User: The target is a DUF3622 domain-containing protein from Alteromonadales.

Target sequence: MAQEKKFDYKVIQDGEKWHAEITRRVSARKTSVSKRKKGFESQEAAQQWGKEQLEVFLQNLQERNKRKADKRVVRNELEAKAAEKEEEYKAKRLAARLAAEEDQEQDEE

Starting nanobody, numbered sequentially like the target: QVQLQESGGGLVQAGGSLTLSCAVSGLTFSEYSMGWFRQAPGKEREFVAAITAYGDDTYYTDSVKGRFTISRDNAKNTVFLQMNSLKPEDTAVYYCAADRLSIDDDITDEENYDYWGQGTQVTVSS

Expert: All structures and binding effects here are computed rather than measured.

User: What happens on changing the binder's aspartate 99 to leucine and aspartate 105 to leucine?

Expert: Asp99 forms a salt bridge with target Arg64, and Asp105 with target Arg24. Predicted affinity falls sharply, so the starting design remains the current lead. The variant has no reliable placement on the target. Losing both charge pairs may be responsible, but their effects cannot be separated.

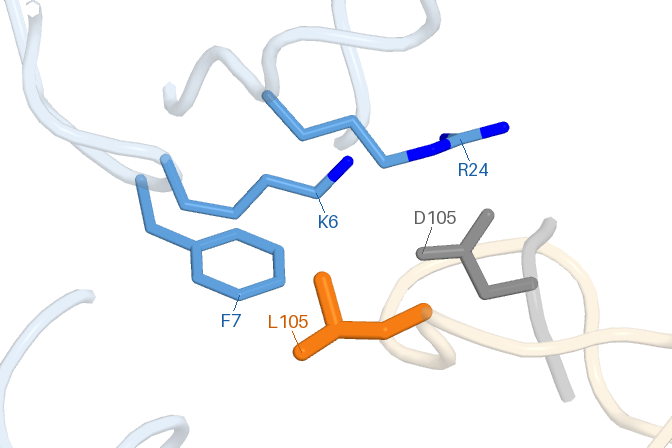
Aspartate 105 to leucine, with the old side chain gray, the new one orange, and target Lys6, Phe7 and Arg24 blue. In every panel, a dashed line is a polar contact in that particular model; some don't hold up in repeat predictions, and the text doesn't count them.

User: What about tyrosine 54 to histidine with aspartate 99 to tyrosine?

Expert: Tyr54, in CDR2, lies along the target strand from Val33 to Arg36, while Asp99, in CDR3, pairs with target Arg64. This step is computed to be strongly unfavorable. No clear binding mode emerges, perhaps because a smaller ring covers less of the strand while a salt bridge also disappears.

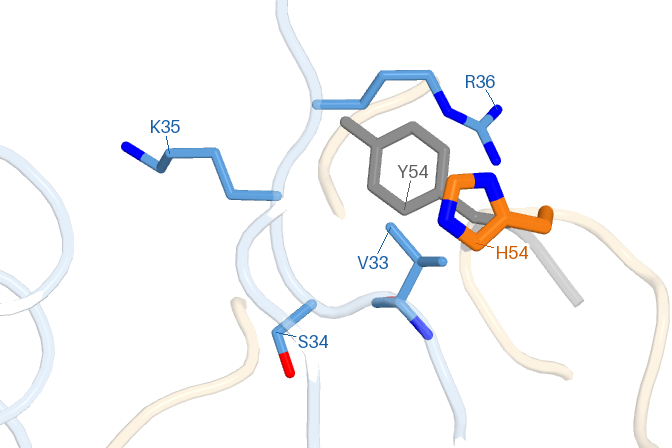
Tyrosine 54 to histidine, overlaid on the earlier pose beside target Val33 to Arg36.

User: And glycine 55 to aspartate with arginine 100 to tryptophan?

Expert: Gly55 has no stable partner, and Arg100 only grazes target Asn60 and Arg64. The variant is predicted to bind more tightly and becomes the current lead. Asp55 pairs with target Arg36, while Trp100 rests against target Lys35, Phe57 and Asn60, with a backbone hydrogen bond to Lys35. Binder Asp114 loses its salt bridge to target Arg64. Both added packing and a more negative charge plausibly suit this basic site.

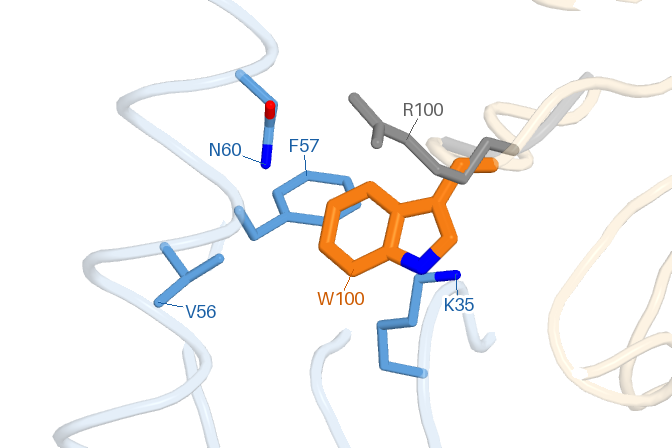
Arginine 100 to tryptophan, with target Lys35, Val56, Phe57 and Asn60.

User: How do tyrosine 54 to isoleucine and aspartate 106 to serine fare?

Expert: Tyr54 covers the target strand, with a backbone hydrogen bond to Arg36, and Asp106 pairs with target Lys5. The combination greatly underperforms in silico and cannot be placed with confidence. A branched side chain may replace the flat ring poorly, and the lost charge could also matter.

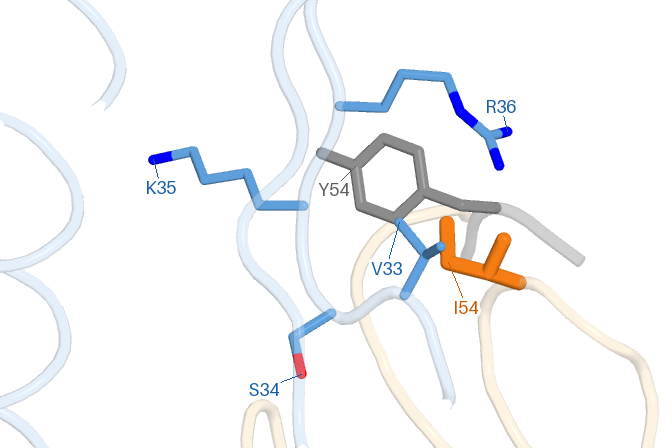
Tyrosine 54 to isoleucine, beside target Val33 to Arg36.

User: What does aspartate 114 to tyrosine do?

Expert: Asp114, late in CDR3, now only brushes target Arg67. Predicted affinity falls. Tyr114 finds no lasting partner, so direct contacts do little to explain the decline.

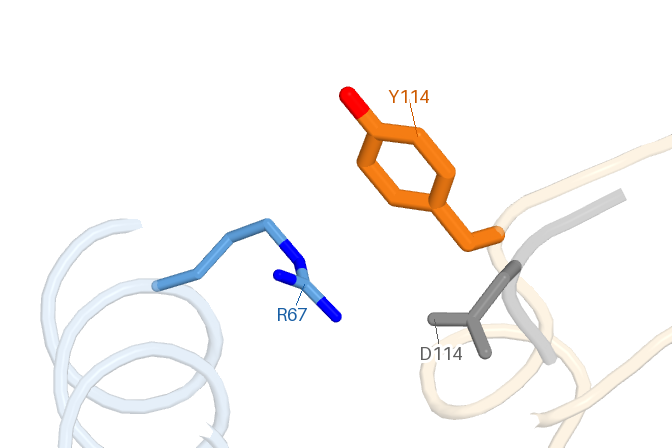
Aspartate 114 to tyrosine, with target Arg67.

User: And tryptophan 100 to tyrosine?

Expert: Trp100 sits between the target strand at Lys35 and the helix at Phe57 and Asn60. The substitution is computed to be unfavorable. Tyr100 hydrogen-bonds to Lys35 but loses the packing, and binder Glu31 loses its backbone bond to that lysine. The larger ring probably spans this gap better.

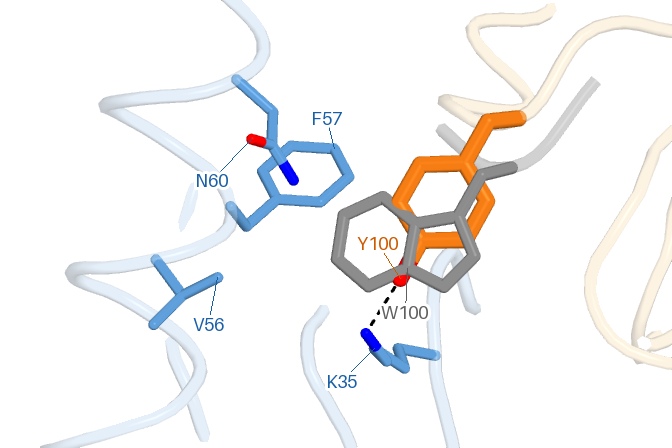
Tryptophan 100 to tyrosine, among target Lys35, Val56, Phe57 and Asn60.

User: What follows from aspartate 105 to glycine?

Expert: Asp105 forms salt bridges with target Lys5 and Arg24. Predicted affinity rises, making this the current lead. Gly105 has no persistent contact, but binder Leu101 gains a backbone hydrogen bond to target Ser34. Binder Asp104 trades its salt bridge with target Arg24 for a backbone bond and meets target Val26. Glycine's flexibility may let CDR3 settle closer to the strands.

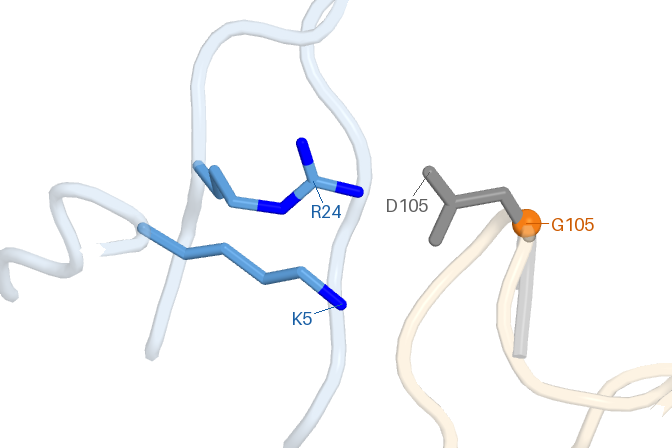
Aspartate 105 to glycine, with target Lys5 and Arg24.

User: How about isoleucine 103 to threonine with aspartate 106 to tryptophan?

Expert: Ile103 nestles against target Phe7, Phe57 and Leu61, and Asp106 pairs with target Lys5 and Arg64. The variant is predicted to bind much more weakly. Thr103 keeps only Phe7, Trp106 has no regular partner, and binder Trp100 loses Phe57. Reduced hydrophobic cover and missing salt bridges could each contribute.

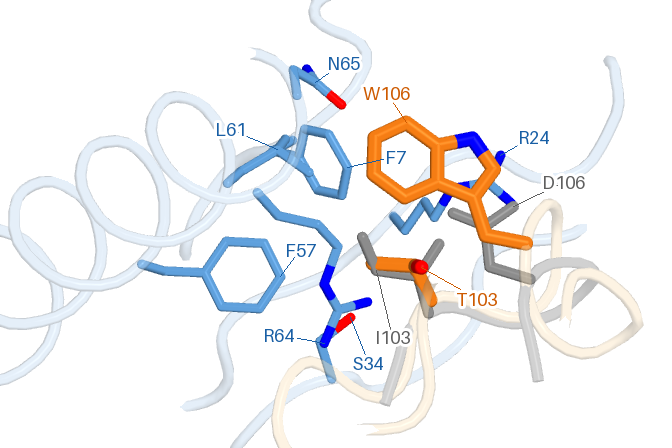
Isoleucine 103 to threonine and aspartate 106 to tryptophan, with target residues including Phe7, Phe57, Leu61 and Arg64.

User: What about glutamate 31 to threonine?

Expert: Glu31, in CDR1, has a backbone hydrogen bond to target Lys35. This step underperforms in silico. Thr31 keeps that bond, but binder Tyr54 and Leu101 lose theirs to target Arg36 and Ser34, suggesting an indirect effect on how the loops sit.

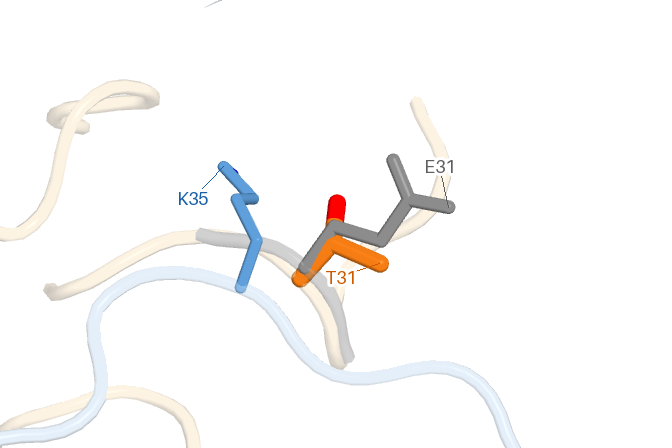
Glutamate 31 to threonine, beside target Lys35.

User: And leucine 101 to isoleucine?

Expert: Leu101 leans on the target helix at Phe57, Asn60, Leu61 and Arg64, with a backbone bond to target Ser34. Predicted affinity falls. Ile101 retains the helix contacts but loses the bond, and binder Asp104 loses interactions with target Arg24, Val26 and Lys30. Branching nearer the backbone may distort the loop.

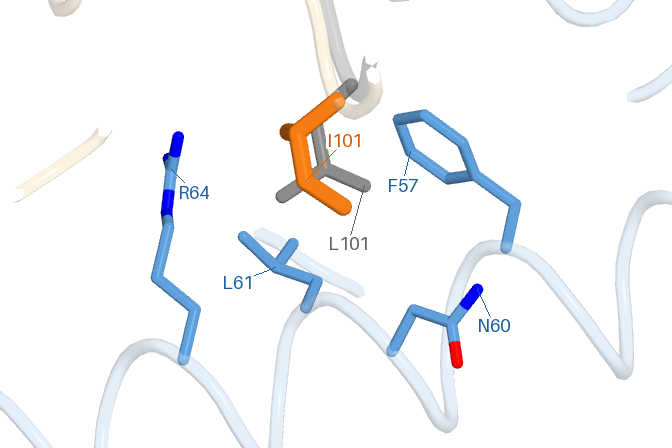
Leucine 101 to isoleucine, with target Phe57, Asn60, Leu61 and Arg64.

User: What comes of tryptophan 100 to phenylalanine with glutamate 111 to tyrosine?

Expert: Trp100 links target Lys35 with Phe57 and Asn60, while Glu111 contacts target Arg67 and Lys68 and pairs with Arg75. Together the substitutions are computed to be highly unfavorable. Phe100 only skims the target, Tyr111 rests on target Lys71, and several backbone bonds to the strand vanish. This fits a preference for the larger ring at 100, though the lost salt bridge may share the blame.

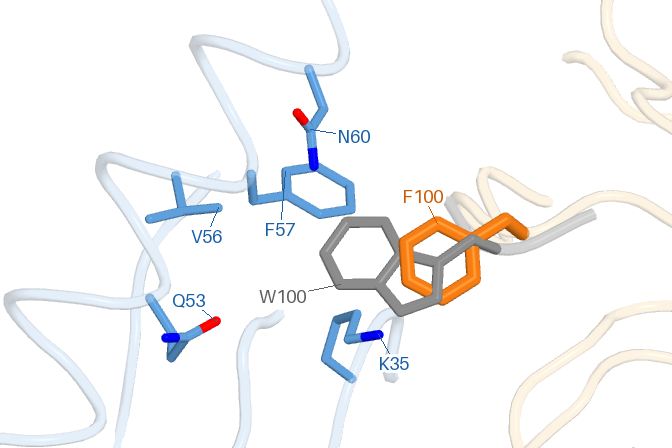
Tryptophan 100 to phenylalanine, with target Lys35, Gln53, Val56, Phe57 and Asn60.

User: How do serine 102 to asparagine and aspartate 104 to glycine compare?

Expert: Ser102 has a backbone bond to target Ser34. Asp104 has one to target Arg24, touches Val26 and Ser32, and pairs with Lys30. Predicted affinity falls steeply, leaving the bound arrangement uncertain. Asparagine might crowd the strand, or a glycine beside Gly105 might loosen the loop too much.

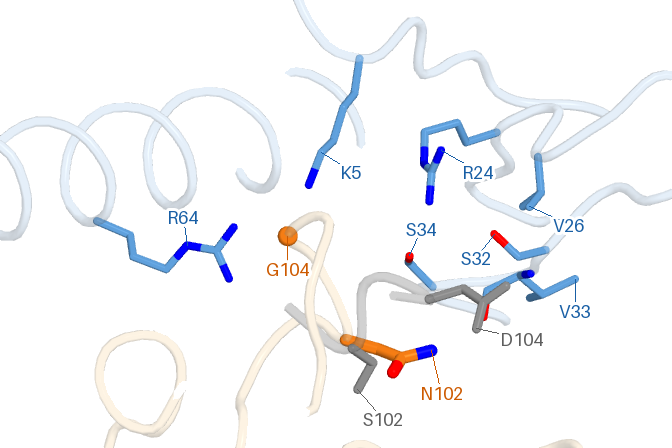
Serine 102 to asparagine and aspartate 104 to glycine, overlaid on the earlier pose near target Arg24, Val26, Ser32 and Ser34.

User: And aspartate 55 to glutamate with isoleucine 103 to aspartate?

Expert: Asp55 pairs with target Arg36, and Ile103 covers target Phe7, Phe57 and Leu61. The variant is predicted to bind far more weakly, with no dependable pose. Burying a charge against hydrophobic residues is a likely cause, although the longer acid at 55 is not tested alone.

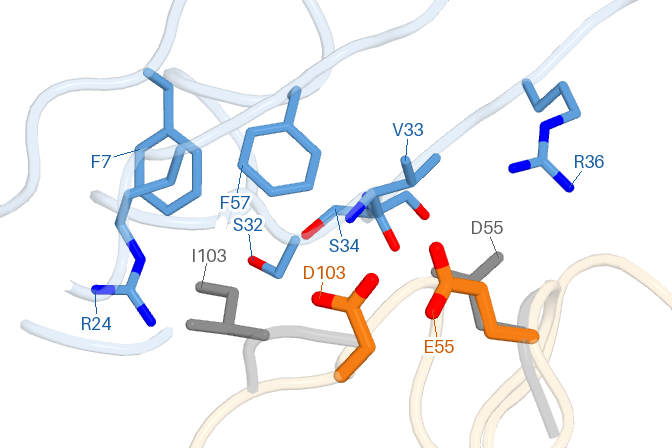
Aspartate 55 to glutamate and isoleucine 103 to aspartate, overlaid on the earlier pose near target Phe7, Arg36 and Phe57.

User: What about tyrosine 54 to phenylalanine with serine 102 to leucine?

Expert: Both residues meet the same target strand, Tyr54 along Val33 to Arg36 and Ser102 at Ser34. This pair underperforms badly in silico, and its position on the target is unresolved. Leucine may be too bulky, or the tyrosine hydroxyl may matter.

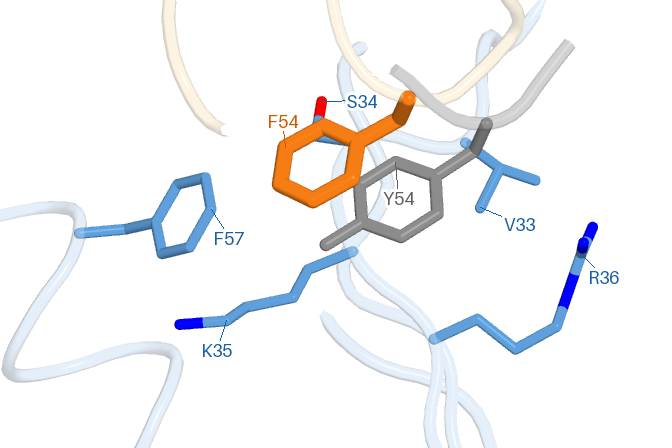
Tyrosine 54 to phenylalanine, with target Val33 to Arg36 and Phe57.

User: What does aspartate 104 to tryptophan do?

Expert: Asp104 contacts target Arg24, Val26 and Ser32 and forms a salt bridge with Lys30. Predicted affinity is essentially unchanged, so the current lead keeps aspartate. Trp104 preserves the backbone bond to Arg24 and lies against Val26, Lys30 and Ser32. Packing may compensate for the missing charge.

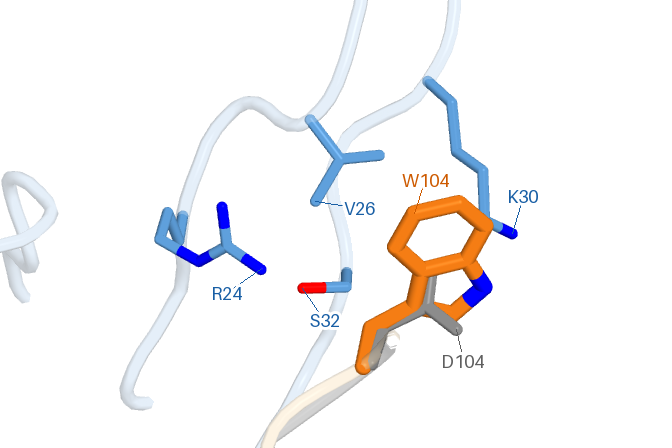
Aspartate 104 to tryptophan, with target Arg24, Val26, Lys30 and Ser32.

User: And aspartate 106 to glutamate with isoleucine 107 to leucine?

Expert: Asp106 pairs with target Lys5 and Arg64, while Ile107 has no sustained target contact. The variant outperforms the current lead in silico and replaces it. Glu106 keeps only the Arg64 bridge, and Leu107 still lacks a partner. Binder Trp100 gains target Gln53, while binder Ile103 and Asp104 lose target Leu61 and Val26, respectively. These contacts do not clearly explain the gain, and neither substitution can be credited alone.

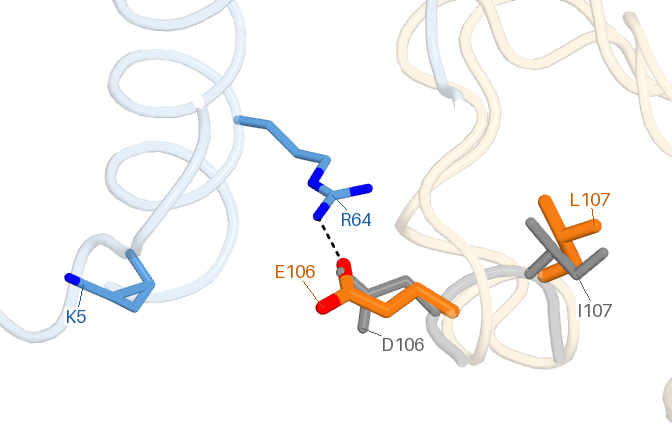
Aspartate 106 to glutamate and isoleucine 107 to leucine, with target Lys5 and Arg64.

User: Which design comes out best overall?

Expert: It carries Asp55, Trp100, Gly105, Glu106 and Leu107, and is predicted to bind far more tightly than the start, with a confidently modelled interface.

Final sequence: QVQLQESGGGLVQAGGSLTLSCAVSGLTFSEYSMGWFRQAPGKEREFVAAITAYDDDTYYTDSVKGRFTISRDNAKNTVFLQMNSLKPEDTAVYYCAADWLSIDGELTDEENYDYWGQGTQVTVSS

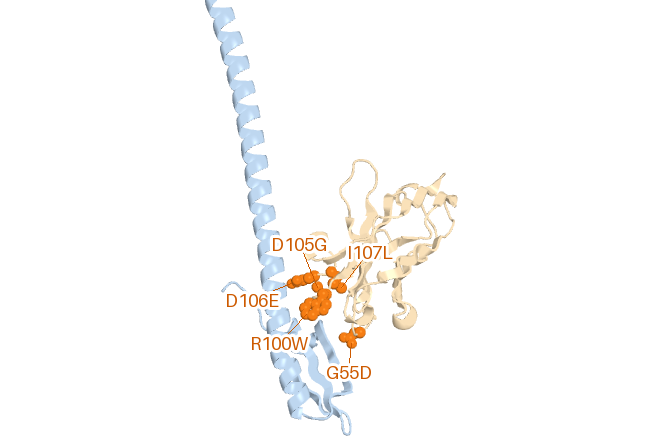
The final complex, with the target pale blue, the binder pale orange, and side chains that differ from the start as orange spheres.

User: What does this target want from a binder?

Expert: The predictions favor a hydrophobic CDR3 center around target Phe57: tryptophan at 100, leucine at 101 and isoleucine at 103. Binder residues 31, 54, 100, 101, 102 and 104 secure the target strands through backbone hydrogen bonds, apparently helped by glycine at 105. Around this center, binder Asp55, Asp104, Glu106 and Asp109 pair with target Arg36, Lys30, Arg64 and Lys68, respectively, although 104 also accepts tryptophan.

The predictions argue against smaller rings at 100, isoleucine at 101, threonine at 31 and tyrosine at 114. They also favor keeping Tyr54, Asp99 and a small Ser102 and avoiding polar residues at 103, though that evidence comes only from paired substitutions.